The target is putative fatty acid-binding protein 2, liver, from Eleutherozoa.

Target sequence: MPGAALNGKWVFDHGEGMDAVVKALNVPADKIPQDTNSTVDIKVNGDNITITTSFGGKTAESQMVIGQARAATELSRLSGKDVTGTPSWDGDKLVIQGAGGKGKIIREVVGGKLQVTFQFGDVSGKRIFNKA

Starting minibinder sequence: MSEKERYLRFLEYVKEGVKKGPYTKEQREGLAFFIENFFGDGFARLIENEKDDKLVKEVLKLLKEN

All structures and binding effects here are model predictions, so experiments might show something different.

## Mutant 1: p.Arg9Tyr/p.Asp41Glu

The first mutant, p.Arg9Tyr/p.Asp41Glu, is predicted to bind more loosely than the starting design, which remains the parent sequence. Originally, binder Arg9 in helix 1 sits near the like-charged target Lys31, while Asp41 in helix 2 rests against target Ala60 and Thr73. The mutant cannot be placed reliably on the target, so contacts cannot explain the loss.

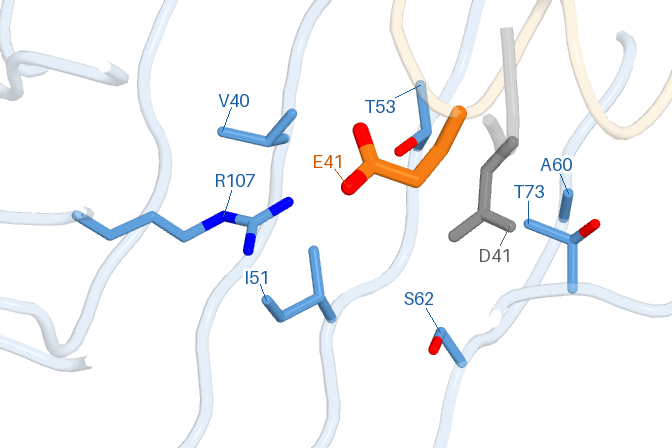
The p.Asp41Glu site, overlaid on the parent's pose, with the old side chain gray, the new one orange and target residues including Ala60 and Thr73 blue. The close-ups each come from a single predicted structure, whose polar contacts are dashed; the text goes by what most predictions agree on, which may be fewer bonds.

## Mutant 2: p.Asp53Leu

The affinity of p.Asp53Leu is estimated to be higher than that of the parent sequence. In binder helix 3, Asp53 only grazes target Leu78, whereas leucine packs against it. Pairing two hydrophobic side chains plausibly explains the gain. Binder Lys57 also shifts from target Leu78 to Ser79. The mutation is kept.

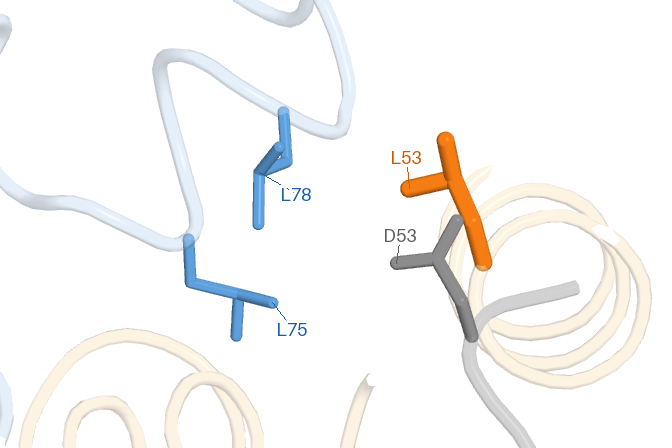
The p.Asp53Leu site beside target Leu75 and Leu78.

## Mutant 3: p.Tyr7Phe

Given p.Tyr7Phe, the binder is expected to fall short of the parent sequence in affinity. Tyr7 in binder helix 1 lies against target Pro33, which phenylalanine hardly reaches. Only a hydroxyl is removed, suggesting that this group helps seat the ring or suits its polar surroundings. Tyrosine stays.

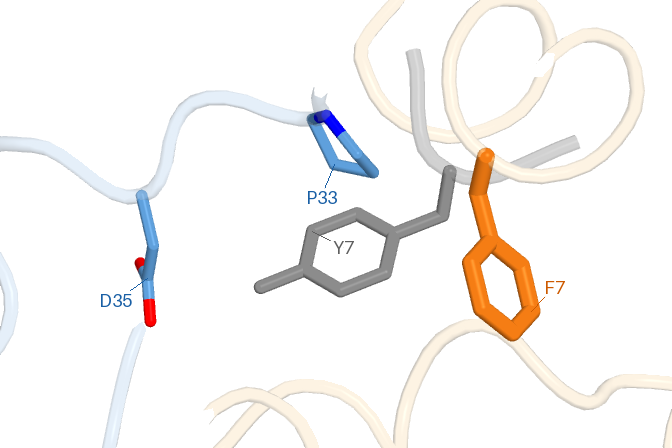
The p.Tyr7Phe site with target Pro33 and Asp35.

## Mutant 4: p.Arg45Leu

Under p.Arg45Leu, predicted affinity holds steady. Arg45 in binder helix 2 forms a salt bridge with target Asp35 and a hydrogen bond to target Thr53. Leucine gives up both, but keeps the packing against target Phe55, Lys58 and Thr59 and extends it to Thr53 and Ala60. Nonpolar contact appears to offset the lost polar bonds, and the parent sequence is unchanged.

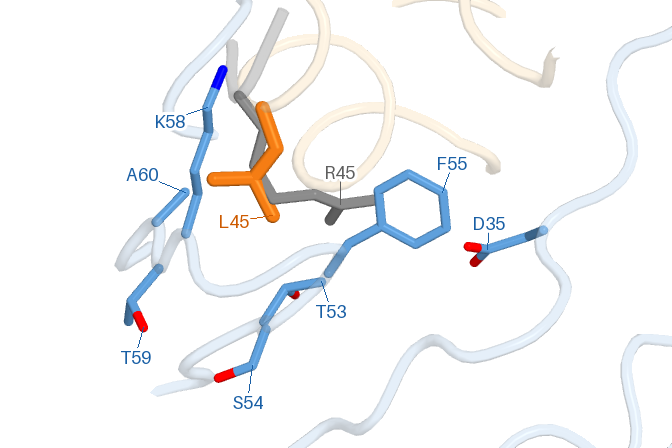
The p.Arg45Leu site among target Asp35, Thr53, Phe55 and Ala60.

## Mutant 5: p.Asp41Tyr/p.Lys57Phe

Here p.Asp41Tyr/p.Lys57Phe is evaluated, and it is modelled as a looser binder than the parent sequence. Binder Asp41 hydrogen-bonds to target Ser62 and touches Thr53 and Ala60; tyrosine merely leans on Ser62. Binder Phe57 keeps lysine's contact with target Ser79 and adds Leu75 and Lys81. Losing a short polar residue at position 41 may be the cost, though neither mutation is tested alone. Both are dropped.

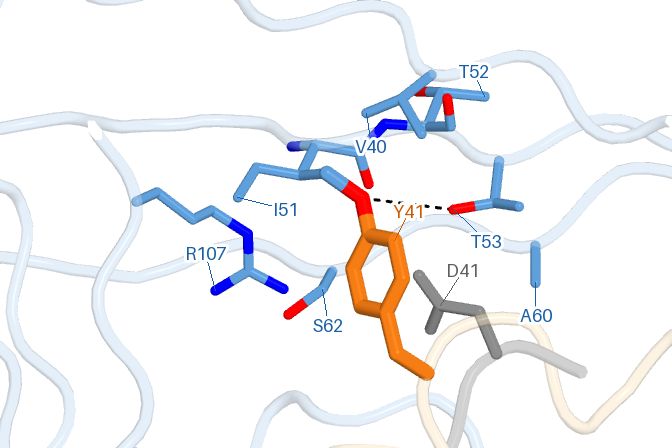
The p.Asp41Tyr site with target Thr53, Ala60 and Ser62.

## Mutant 6: p.Arg9Asp/p.Arg45Ile

The estimated affinity of p.Arg9Asp/p.Arg45Ile exceeds that of the parent sequence. Binder Arg9 pairs with target Asp30 but lies close to the positive Lys31; aspartate forms a salt bridge with that lysine instead. Binder Ile45 trades arginine's polar bonds for broader packing on the target strands around Phe55. Since a similar trade with leucine is neutral, the charge reversal may matter more, but it is not isolated. Both mutations carry forward.

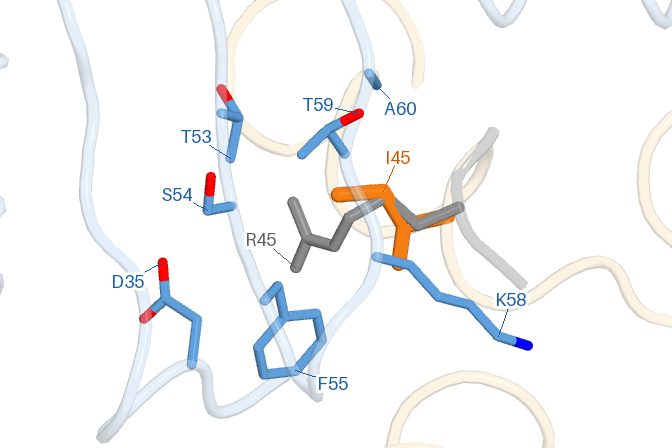
The p.Arg45Ile site against target Thr53, Phe55, Lys58 and Ala60.

## Mutant 7: p.Phe34Ile/p.Gly42Glu

With p.Phe34Ile/p.Gly42Glu, the mutant is expected to surpass the parent sequence in binding. In binder helix 2, Phe34 contacts target Met18, Leu25 and Phe118, of which isoleucine retains only Phe118. Binder Gly42 scarcely meets target Phe55, whereas glutamate rests on it and hydrogen-bonds to target Ser38. Binder Tyr7 also gains a hydrogen bond to target Thr36. These additions may outweigh the lost packing, although the credit cannot be divided. Both mutations are kept.

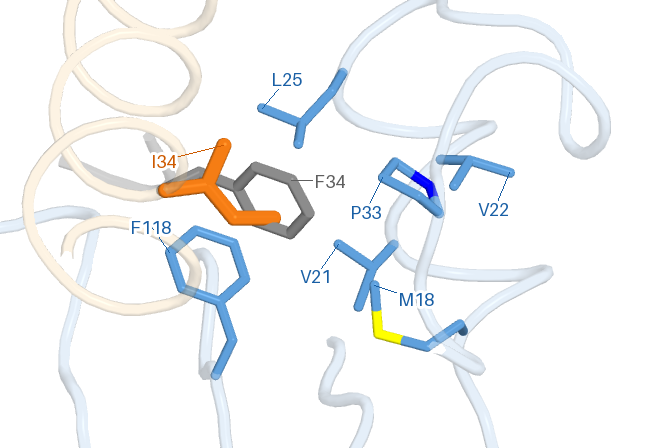
The p.Phe34Ile site with target Met18, Leu25 and Phe118.

## Mutant 8: p.Leu31Glu

Under p.Leu31Glu, computed affinity goes down sharply. In binder helix 2, both the old and the new side chain touch target Leu25, but glutamate brings a charge to this hydrophobic partner. Taking a carboxylate out of water without compensation is costly, which probably explains why a similar contact fares so differently. Leucine stays.

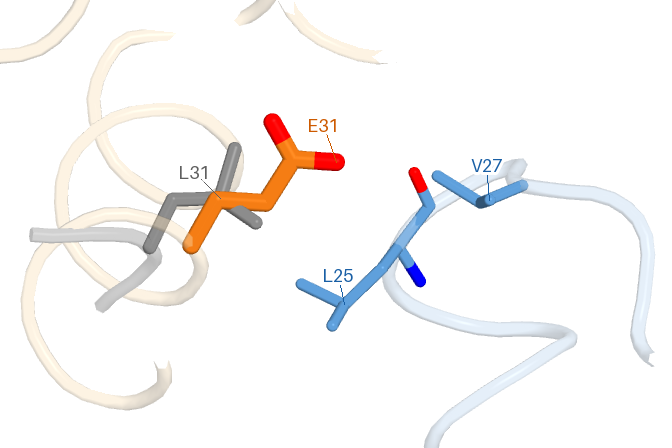
The p.Leu31Glu site beside target Leu25 and Val27.

## Mutant 9: p.Phe10Leu

The mutation evaluated is p.Phe10Leu, and the result is predicted to bind about as tightly as the parent sequence. Leucine in binder helix 1 keeps phenylalanine's contacts with target Lys31 and Ile32 but loses Val27, while binder Ile34 picks up target Leu25. A smaller hydrophobic residue seems sufficient, but with no advantage it is not adopted.

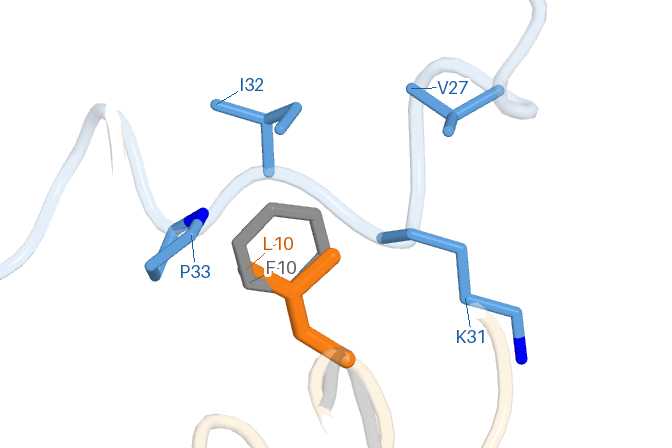
The p.Phe10Leu site with target Val27, Lys31, Ile32 and Pro33.

## Mutant 10: p.Pro22Lys

For p.Pro22Lys, affinity is estimated to be above that of the parent sequence. Pro22, in the loop after binder helix 1, only brushes target Asn26. Lysine hydrogen-bonds to that residue's backbone, while binder Tyr23 loses its own bond there. This exchange does not clearly explain the gain; removing the rigid proline may let the loop settle better. Lys22 joins the parent sequence.

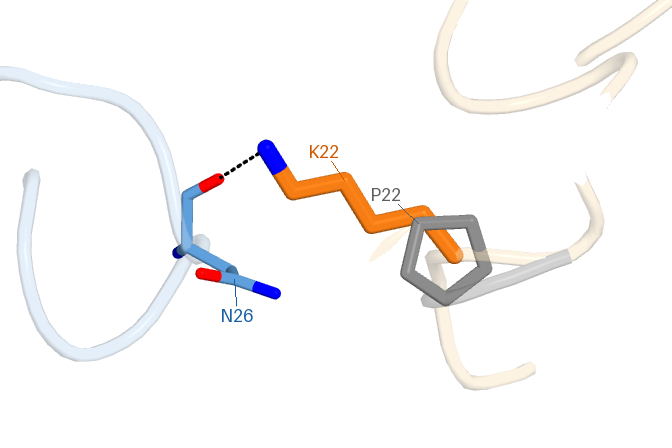
The p.Pro22Lys site next to target Asn26.

## Mutant 11: p.Asn37Trp

Given p.Asn37Trp, binding is expected to fall far short of the parent sequence's. Asn37 in binder helix 2 touches target Ile105, and tryptophan additionally reaches target Ala71, Val83, Thr84, Gly85 and Ile96. However, binder Arg6 loses its salt bridge to target Asp35, and binder Phe43 leaves target Leu75. The bulky ring may push the binder out of position despite making more local contacts. It is discarded.

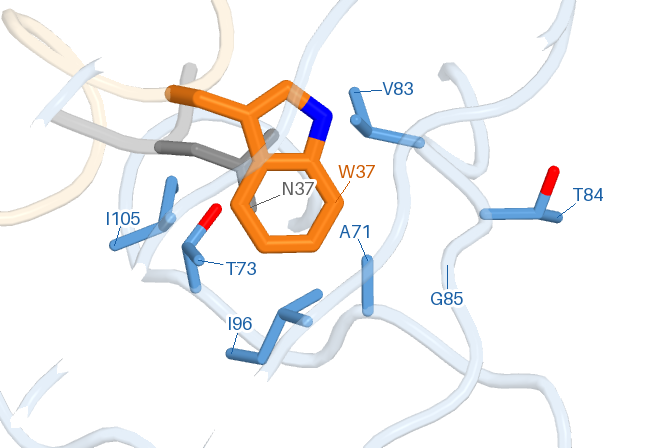
The p.Asn37Trp site among target Val83, Thr84, Ile96 and Ile105.

## Mutant 12: p.Val56Met/p.Lys57Asn

Under p.Val56Met/p.Lys57Asn, modelled affinity goes down. In binder helix 3, methionine contacts target Leu75 just as valine does, but asparagine loses lysine's hold on target Ser79 and finds no lasting partner. The distant salt bridge from binder Arg6 to target Asp35 also disappears. Shorter reach at position 57 or extra bulk at 56 could be responsible, and neither mutation is kept.

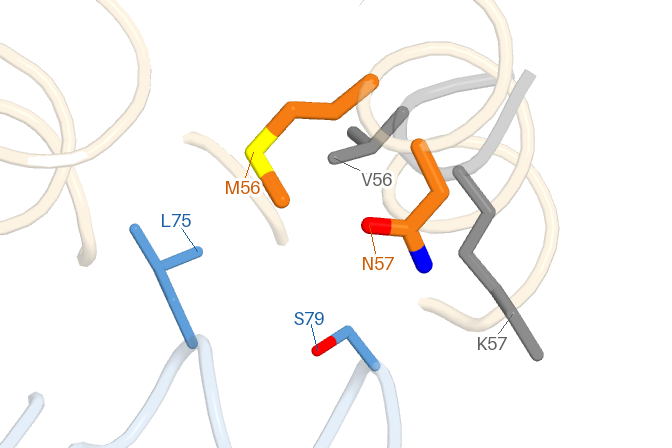
The p.Val56Met/p.Lys57Asn sites with target Leu75 and Ser79.

## Mutant 13: p.Ile45Trp

Next comes p.Ile45Trp, predicted to be a much looser binder than the parent sequence. Binder Ile45 spans target Thr53 to Phe55 and Lys58 to Ala60. Tryptophan loses Thr59 and Ala60, and binder Glu3 and Arg6 lose their bonds to target Thr36 and Asp35, respectively. This surface accepts leucine, isoleucine and flexible arginine, so a large rigid ring probably fits poorly. Isoleucine stays.

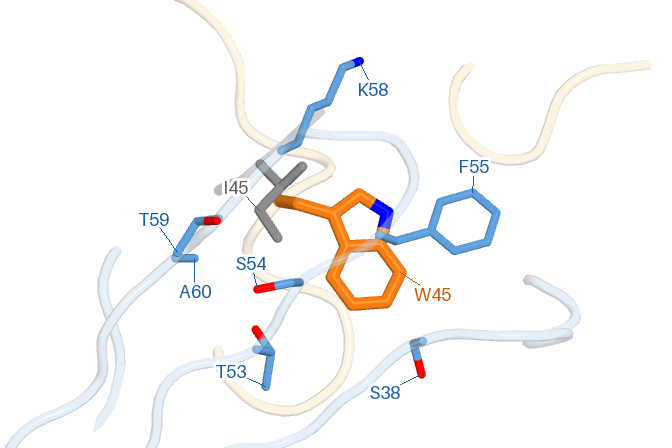
The p.Ile45Trp site against target Thr53, Phe55, Thr59 and Ala60.

## Mutant 14: p.Glu36Lys

The affinity of p.Glu36Lys is estimated to be far lower than that of the parent sequence. Glu36 in binder helix 2 contacts target Val83 and makes a backbone hydrogen bond to target Thr73. Lysine loses that bond and only skims target Asp82, Val83 and Thr84. The lost anchoring, perhaps prompted by the positive charge, may account for the drop. The mutation is rejected.

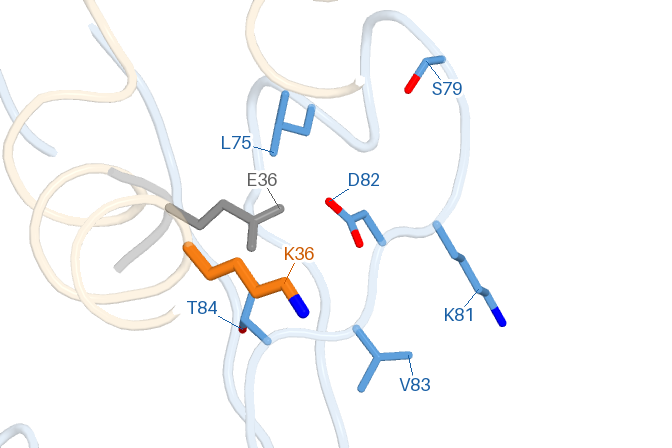
The p.Glu36Lys site near target Lys81, Asp82, Val83 and Thr84.

## Mutant 15: p.Tyr13Trp

Given p.Tyr13Trp, the mutant is expected to roughly equal the parent sequence in binding. Tyr13 in binder helix 1 covers target loop residues Val27, Pro28 and Lys31, and tryptophan keeps the latter two. Either ring seems to serve against this loop, and tyrosine is retained.

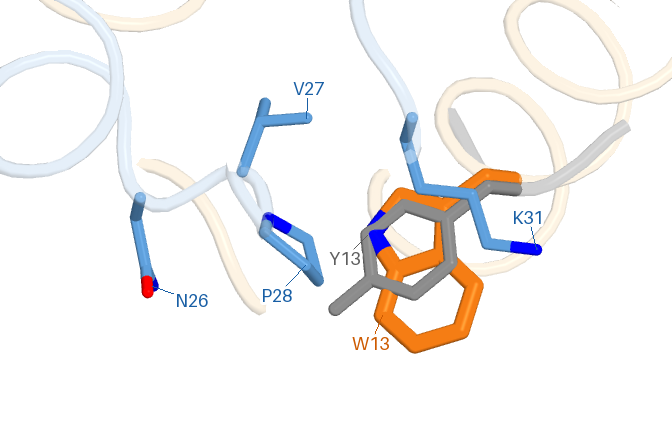
The p.Tyr13Trp site with target Val27, Pro28 and Lys31.

## Mutant 16: p.Glu36Tyr/p.Leu46Ile

Under p.Glu36Tyr/p.Leu46Ile, predicted affinity is essentially unchanged. Binder Tyr36 preserves the backbone bond to target Thr73 and the Val83 contact, adding hydrogen bonds to target Ser79 and the backbones of Gly80 and Asp82. Binder Ile46 touches target Phe55 as leucine does. The extra bonds may simply replace bonds to water, or the two mutations may cancel. Neither is adopted.

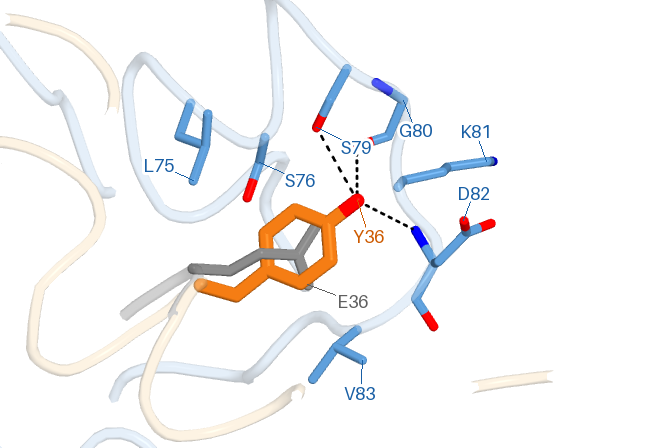
The p.Glu36Tyr site with target Ser79, Gly80, Asp82 and Val83.

## What the predictions favor

The best design overall is mutant 10, which carries p.Arg9Asp/p.Pro22Lys/p.Phe34Ile/p.Gly42Glu/p.Arg45Ile/p.Asp53Leu. It is predicted to bind far better than the starting design, with a confidently modelled interface.

Final sequence: MSEKERYLDFLEYVKEGVKKGKYTKEQREGLAFIIENFFGDEFAILIENEKDLKLVKEVLKLLKEN

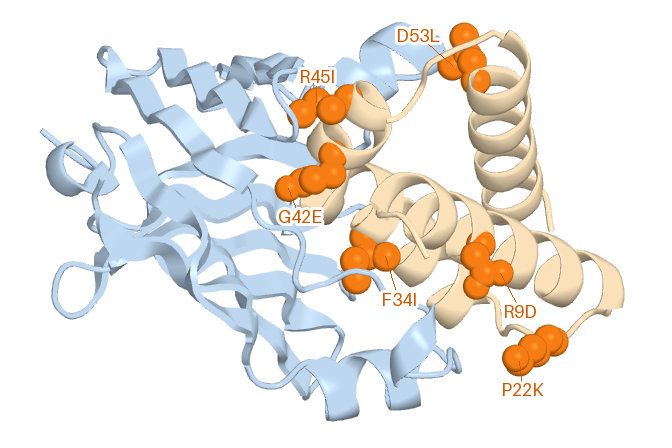
The final complex, with the target pale blue, the binder pale orange and side chains that differ from the start as orange spheres.

Binder helix 2 carries much of the interface, with Leu31, Phe33, Ile34 and Phe38 covering a hydrophobic target surface that includes Leu25, Ile105 and Phe118. The predictions favor leucine at binder positions 31 and 53, facing target Leu25 and Leu78, and accept a branched aliphatic residue at 45, beside target Phe55. In binder helix 1, they prefer tyrosine at 7 and tolerate phenylalanine or leucine at 10 and tyrosine or tryptophan at 13.

Among polar contacts, they favor binder Lys22 by target Asn26. Binder Asp9 by target Lys31, Asp41 by target Ser62, and Glu42 by target Ser38 and Arg127 also look suitable, though the evidence comes only from paired mutations. Binder position 36 appears to need a residue that preserves its backbone bond to target Thr73. Above all, the predictions argue against a negative charge at binder position 31, lysine at 36, and tryptophan at 37 or 45.